The starting design is a 72-residue helical minibinder set against a hydrogenase maturation protease from Chloroflexota.

Target sequence: MKTLVLGLGNPILTDDGVGFAVVEQVKKRLDGGNVTVSQASVGGLSLLELVAGYDRVIIIDAIQTGVGQPGEIHHLSSEEFHGRLRAGSSHYVSLGTALEFGRQLGMDIPKEIVILAVEVGDVSTFGEELTPSVAAVVPKVVDLVLEELAT

Starting binder: SEEERQMRRRIARELLSFGINLIRSEKEAGSSDELIMNRVREVSEMFYELSGGGEDEVVNALHRRFLEEVSQ

Modelled complex:
Amino acid sequence: MKTLVLGLGNPILTDDGVGFAVVEQVKKRLDGGNVTVSQASVGGLSLLELVAGYDRVIIIDAIQTGVGQPGEIHHLSSEEFHGRLRAGSSHYVSLGTALEFGRQLGMDIPKEIVILAVEVGDVSTFGEELTPSVAAVVPKVVDLVLEELAT
Amino acid sequence: SEEERQMRRRIARELLSFGINLIRSEKEAGSSDELIMNRVREVSEMFYELSGGGEDEVVNALHRRFLEEVSQ
């Protein structure tokens, strides 16, 4: 099973870096196998191109639902996921819409997509450090990723 | 490269057909105005990406046609 663990976001925009932080820790705890660990600051069709050709993709990203507490972890479907295209932007691209289009184009779309989205409060301040509430949950998100990889 | 531009233009033509059909399907299903607006925005972001951030006038024209078709 060819698996991608993908951290999305922007590592210089405070909590928008949580996906990067999680996959950095996941990388340290992997001992090889058929798992690729990557980071990206893209969405839309570029994201689709990154995930094409894998059997399973595990995505870690920041989310702002408007009602969740910072540090809350959401398990989302590809249809529920609204990743960010640019730092400081409210623009979101539904991965589900991109997947439908990619499927119509004949791309090799992953059969399994797991999305772990971390609720965040600050994605606009320049900084490489996560806020305390978001930083505190990184170990739990790492454990969830490793549990997914074990199944 | 020019080959990449021509490929992006071909993909944009596929996106036009796909996007129009997607929005029509959402309207026929009785989807909320908010959901439809989100879908329009999602397709528009793909056009923007294919245009190289607005640099390709052929892709820009296809994007404008999409918006005209779905606003009716």

From the binder's first helix, Ile11, Glu14, Leu15 and Phe18 gather around target Phe101, with Glu14 also reaching Leu105 and Phe18 lying against Thr97, Glu100 and Gln104. From its second helix, Glu42 rests on target Val93 and Ser94 and hydrogen bonds to Thr97, while Met46 lies against Leu45, Thr97 and Ala98. Binder Glu49 and Leu50 both touch target Leu45, and Glu49 hydrogen bonds to Ser46 and to the backbone of Leu45 and Ser46.

All structures and outcomes here are computed, and none has been confirmed by experiment. Each variant is built from and compared with the parent sequence, meaning the best design up to that point.

## L35V

Does predicted binding go down after L35V?

No, it stays about level, and the parent sequence is kept. Position 35, on the binder's second helix, has no stable contact with the target as either leucine or valine, which probably explains the tolerance. Binder Met46 loses touch with target Thr97 at no evident cost.

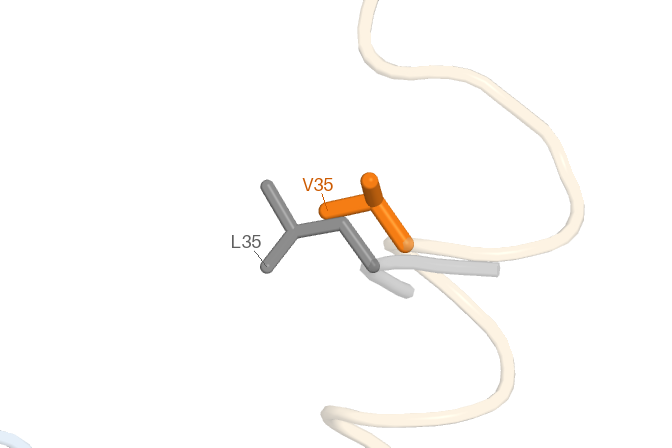
Close-up of L35V, with no target residue near enough to draw; close-ups show the old side chain in gray, the new one in orange and target residues in blue. Here and below, any dashes link polar atoms that lie close in one sampled model; some don't hold up in repeat predictions, and the text doesn't count them.

## R39V+E49F

Is the R39V+E49F variant predicted to bind more strongly or more weakly?

Far more weakly, and it is set aside. Both positions lie on the binder's second helix, where Arg39 only grazes target Thr97 but Glu49 hydrogen bonds to Leu45 and Ser46. A phenylalanine side chain cannot accept those bonds, which makes it the likelier culprit. However, the variant has no reliable placement on the target, and the two replacements cannot be separated.

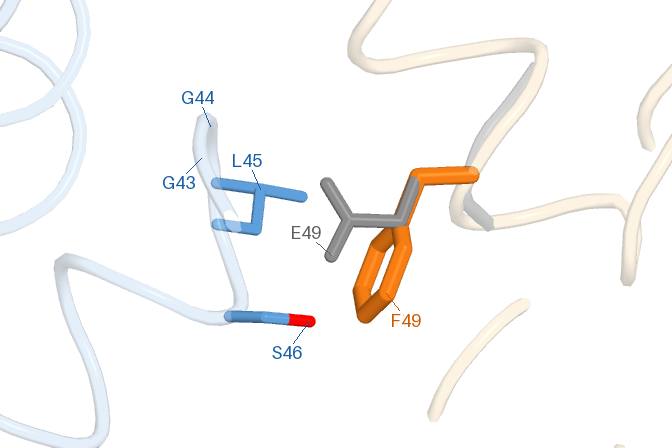
E49F laid onto the earlier design's pose, beside target Gly43, Gly44, Leu45 and Ser46.

## E42A

Is the E42A variant expected to bind worse than the parent sequence?

Yes, much worse, so glutamate stays. Binder Glu42 lies against target Val93 and Ser94 and hydrogen bonds to Thr97. Alanine is short and has no polar group, and the variant finds no convincing pose. In this arrangement of the binder, the glutamate seems to help hold the second helix in place.

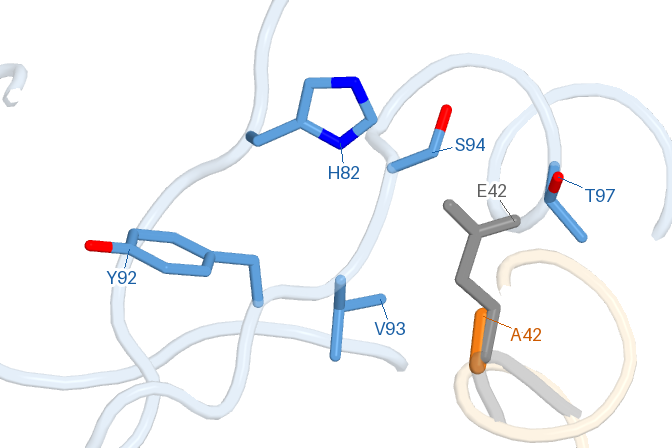
E42A superimposed on the earlier pose, with target His82, Tyr92, Val93, Ser94 and Thr97.

## I11K

How does I11K affect modelled binding?

The effect is roughly neutral, and the replacement is not adopted. In the first helix, binder Ile11 touches target Phe101. Lysine instead lies against Leu105 and forms a salt bridge with the target's own Glu49. Binder Glu14 gains a backbone hydrogen bond with target Gln104, and binder Met46 trades Thr97 for Phe101. The gains and losses apparently cancel.

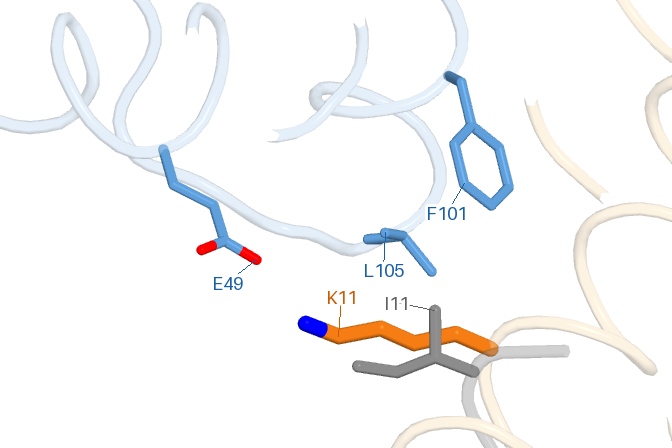
I11K with target Glu49, Phe101 and Leu105.

## I11W

Is there any predicted binding penalty from I11W?

None; it brings a gain, and this variant becomes the parent sequence. Where isoleucine meets only target Phe101, tryptophan also reaches target Glu49, Leu105 and Met107. Binder Glu14 gains hydrogen bonds with target Gln104, and binder Met46 again moves from Thr97 to Phe101. Similar side effects accompany lysine without benefit, so the likely advantage is the broad ring covering a largely hydrophobic patch.

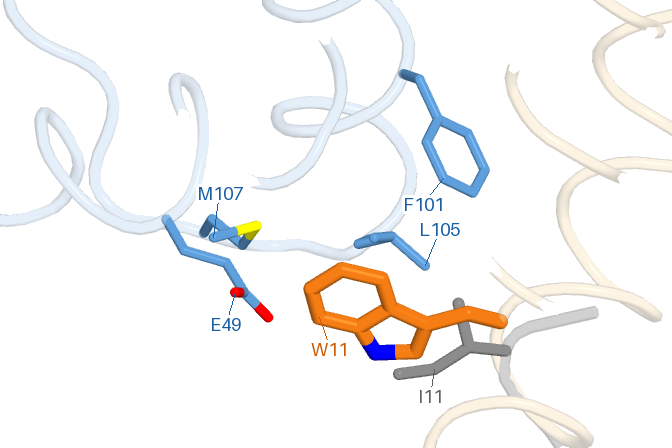
I11W with target Glu49, Phe101, Leu105 and Met107.

## E42L

Is E42L good or bad for predicted binding?

Very bad, and the parent sequence stands. Binder Glu42 still hydrogen bonds to target Thr97, whereas the leucine variant cannot be placed with confidence. Leucine keeps much of glutamate's bulk yet fails as alanine does, suggesting that the polar group is what matters in this pose.

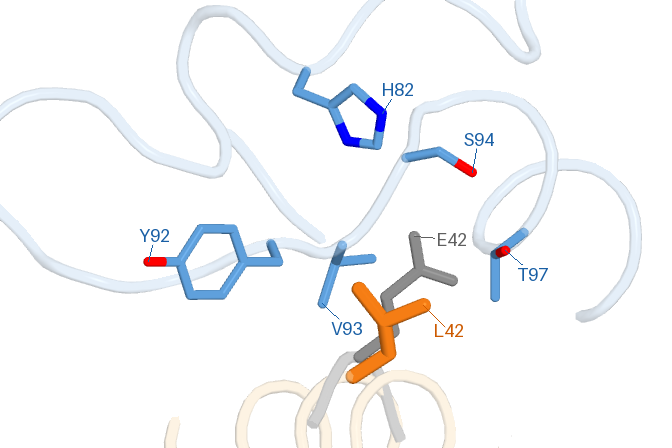
E42L with target His82, Tyr92, Val93, Ser94 and Thr97.

## E49L

Does modelled binding drop with E49L?

Yes, it drops, so the replacement is rejected. Binder Glu49 rests on target Leu45 and hydrogen bonds to its backbone and to Ser46. Leucine gives all this up and merely brushes Val93, while binder Trp11 loses target Met107. Exposed backbone and a serine hydroxyl are poorly served by a hydrocarbon side chain, which may account for the loss.

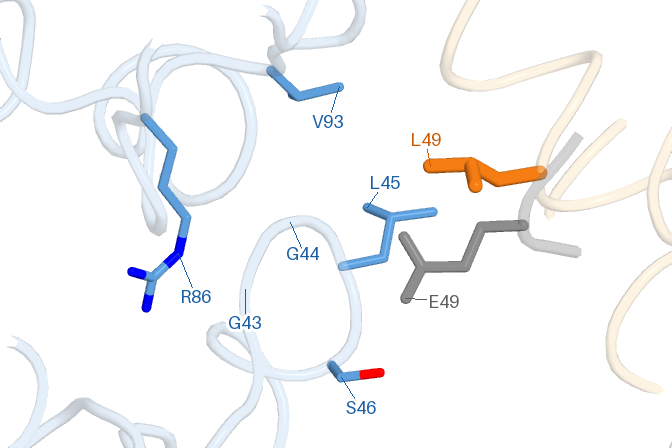
E49L with target Gly43, Gly44, Leu45, Ser46, Arg86 and Val93.

## Y48F

Is predicted binding stronger or weaker with Y48F?

Neither; it is about equal, and tyrosine is kept. The replacement removes a hydroxyl from position 48 in the binder's second helix. Neither ring makes lasting contact with the target, consistent with the lack of effect here.

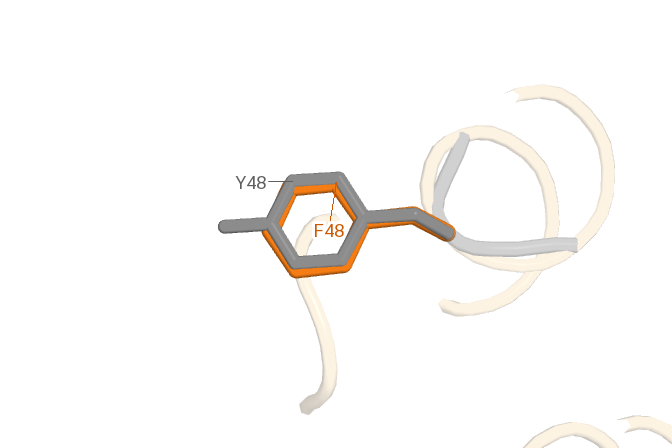
Y48F, with no target residue close enough to be drawn.

## M46I

Is the M46I variant modelled as a poorer binder than the parent sequence?

Yes, it is poorer, and methionine stays. Binder Met46 spans target Leu45, Val93 and Phe101, but isoleucine no longer reaches Val93. Binder Trp11 also leaves target Glu49, Phe101 and Met107 while picking up Leu45, and binder Glu49 gains target Gly44. A shorter side chain that branches near the backbone probably fits this central spot less well than flexible methionine, unsettling nearby packing.

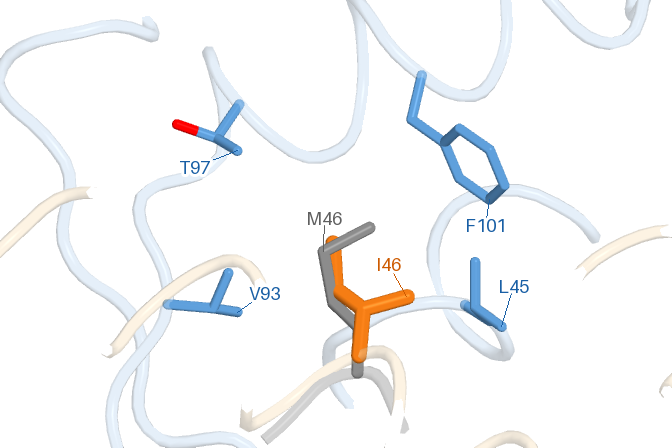
M46I with target Leu45, Val93, Thr97 and Phe101.

## E49R

What does E49R do to expected binding?

It is strongly unfavourable, and the variant is discarded. Binder Glu49 accepts hydrogen bonds at target Leu45 and Ser46, whereas arginine is a longer, positively charged donor and yields no dependable pose. Together with the leucine and phenylalanine variants, this suggests that the site needs an acceptor.

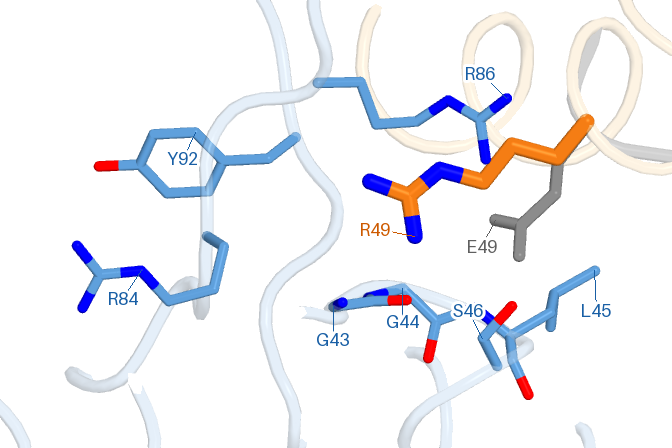
E49R laid onto the earlier pose, with target Gly43, Gly44, Leu45, Ser46, Arg84, Arg86 and Tyr92.

## N38E+E42A

Does N38E+E42A carry a penalty in predicted binding?

No, binding is predicted to improve, and both replacements enter the parent sequence. Binder Asn38 has no stable target contact, but Glu38 lies against Ser90 and Val93. One helical turn along, Ala42 rests on target Thr97 in place of glutamate's hydrogen bond.

The binder also shifts on the target. Its Arg39 now meets Val93 and forms a salt bridge with Glu100, and its Met46 regains Thr97. In exchange, binder Trp11 loses target Glu49 and Phe101, and binder Glu14 loses its backbone hydrogen bond with Gln104.

E42A alone is very damaging in the starting design, so the new pose plausibly makes Glu42 dispensable. N38E is never tried alone, and Trp11 is now present too, so the credit stays with the pair in this setting.

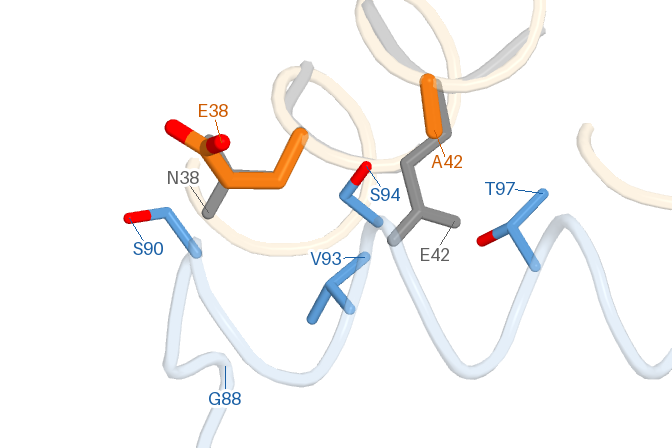
N38E+E42A with the old binder laid onto the new pose, showing target Gly88, Ser90, Val93, Ser94 and Thr97.

## Q6E

Is Q6E good or bad for modelled binding?

Neither, and glutamine is retained. Position 6, early in the binder's first helix, does not engage the target before or after, so the added negative charge seems to have little to act on.

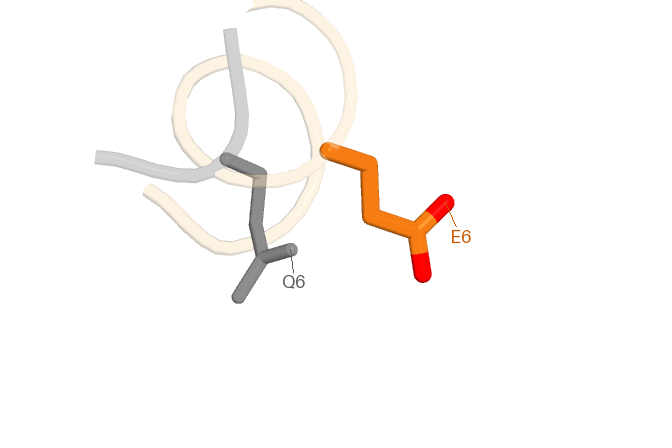
Q6E, with no target residue near enough to appear.

## W11I+V59I

Does predicted binding fall after W11I+V59I?

Yes, it falls, and the parent sequence is unchanged. Binder Trp11 covers target Leu105 and Met107, while isoleucine touches only Phe101. Position 59, in the third helix, has no stable target contact with either side chain. Binder Ala42 gains contact with target Ser94 and binder Glu45 hydrogen bonds to it, but this does not compensate. Given the earlier gain from I11W, losing the ring is the likely cause, though V59I may contribute.

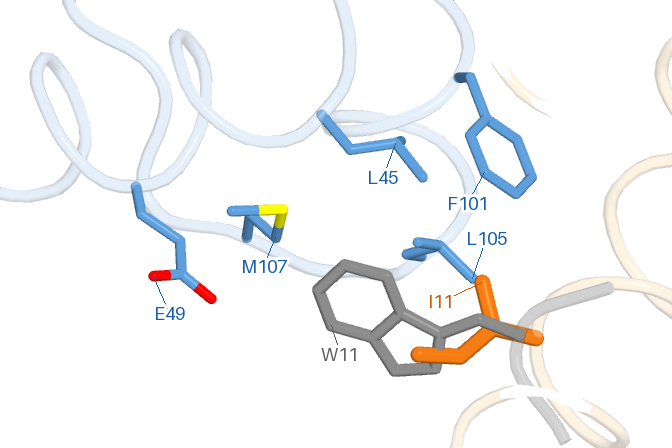
W11I with target Leu45, Glu49, Phe101, Leu105 and Met107.

## L50V

Is the L50V variant expected to bind more tightly or more loosely?

Far more loosely, so leucine stays. Binder Leu50, in the second helix, lies against target Leu45, and the valine variant has no trustworthy pose. Valine is shorter and less favourable in a helix, so it may both fall short of Leu45 and disturb the binder's own packing.

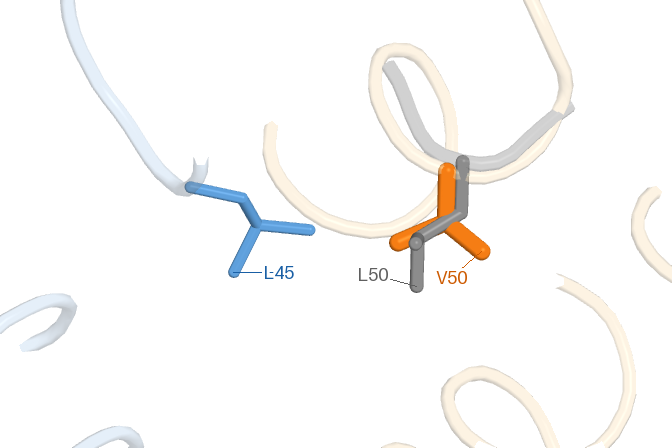
L50V superimposed on the earlier pose, with target Leu45.

## W11I+L35V

Is predicted binding worse for W11I+L35V than for the parent sequence?

Yes, far worse, and neither replacement is kept. Binder Trp11 covers target Leu105 and Met107, and in the shifted pose binder Leu35 touches Val93. With both shortened, no credible pose remains. L35V is harmless in the starting design, where position 35 makes no stable contact, but here the pair may loosen both helices at once. Each replacement's share is uncertain.

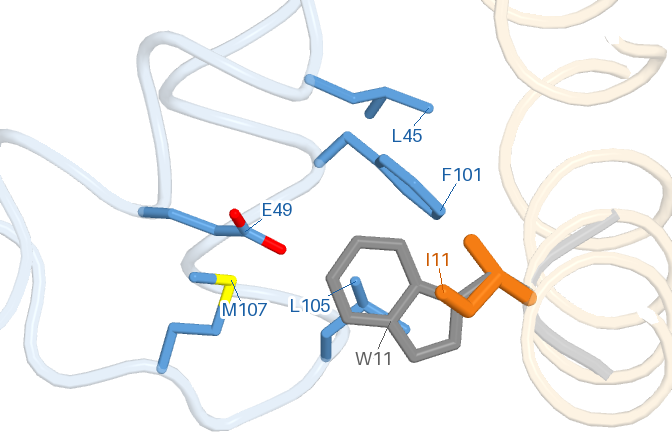
W11I laid onto the earlier pose, with target Leu45, Glu49, Phe101, Leu105 and Met107.

## Y48F on the current parent sequence

How does Y48F affect predicted binding in this background?

Favourably: the variant improves on the parent sequence and replaces it. Binder position 48 still has no stable target contact with either ring. The gains lie elsewhere, around target Arg86, which forms a salt bridge with binder Glu26, a hydrogen bond with Ser31 in the binder's loop, and a packing contact with binder Leu35. Removing the hydroxyl may subtly alter how the binder's helices settle, but the contacts do not show how, or why the same replacement is neutral earlier.

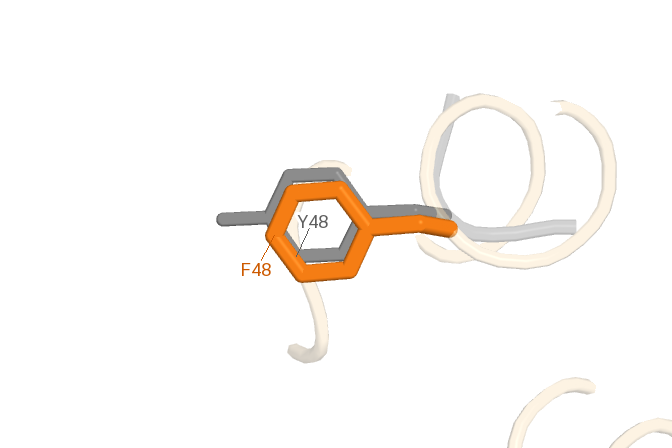
Y48F in this background, with no target residue close enough to draw.

## The resulting design

The best design overall carries I11W+N38E+E42A+Y48F. It has a confidently modelled interface and is predicted to bind far better than the starting design.

Final binder: SEEERQMRRRWARELLSFGINLIRSEKEAGSSDELIMERVRAVSEMFFELSGGGEDEVVNALHRRFLEEVSQ

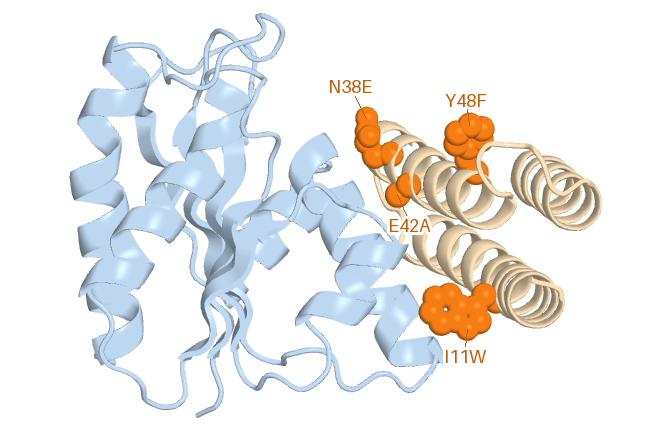
The whole final complex, with the target in pale blue, the binder in pale orange and side chains that differ from the start as orange spheres.

The predictions favour hydrophobic cover for target Leu45, Phe101 and Leu105. That means a large aromatic side chain at binder position 11, flexible methionine at 46 and leucine at 50; the smaller branched residues tried at these positions fare worse. Binder Glu14, Leu15 and Phe18 complete the packing around Phe101, though none is varied.

Around this core, the predictions favour matched polar groups. Binder position 49 does best as glutamate, accepting hydrogen bonds at target Leu45 and Ser46, and hydrophobic or positive side chains there are best avoided. Binder Glu38 with Ala42 suits the surface at target Ser90, Val93 and Thr97, in a pose where binder Arg39 pairs with Glu100 and binder Leu35 rests on Val93. Removing Glu42 on its own is strongly disfavoured. Target Arg86 offers a further hold for binder Glu26 and Ser31, which appears once Phe48 joins the other retained replacements.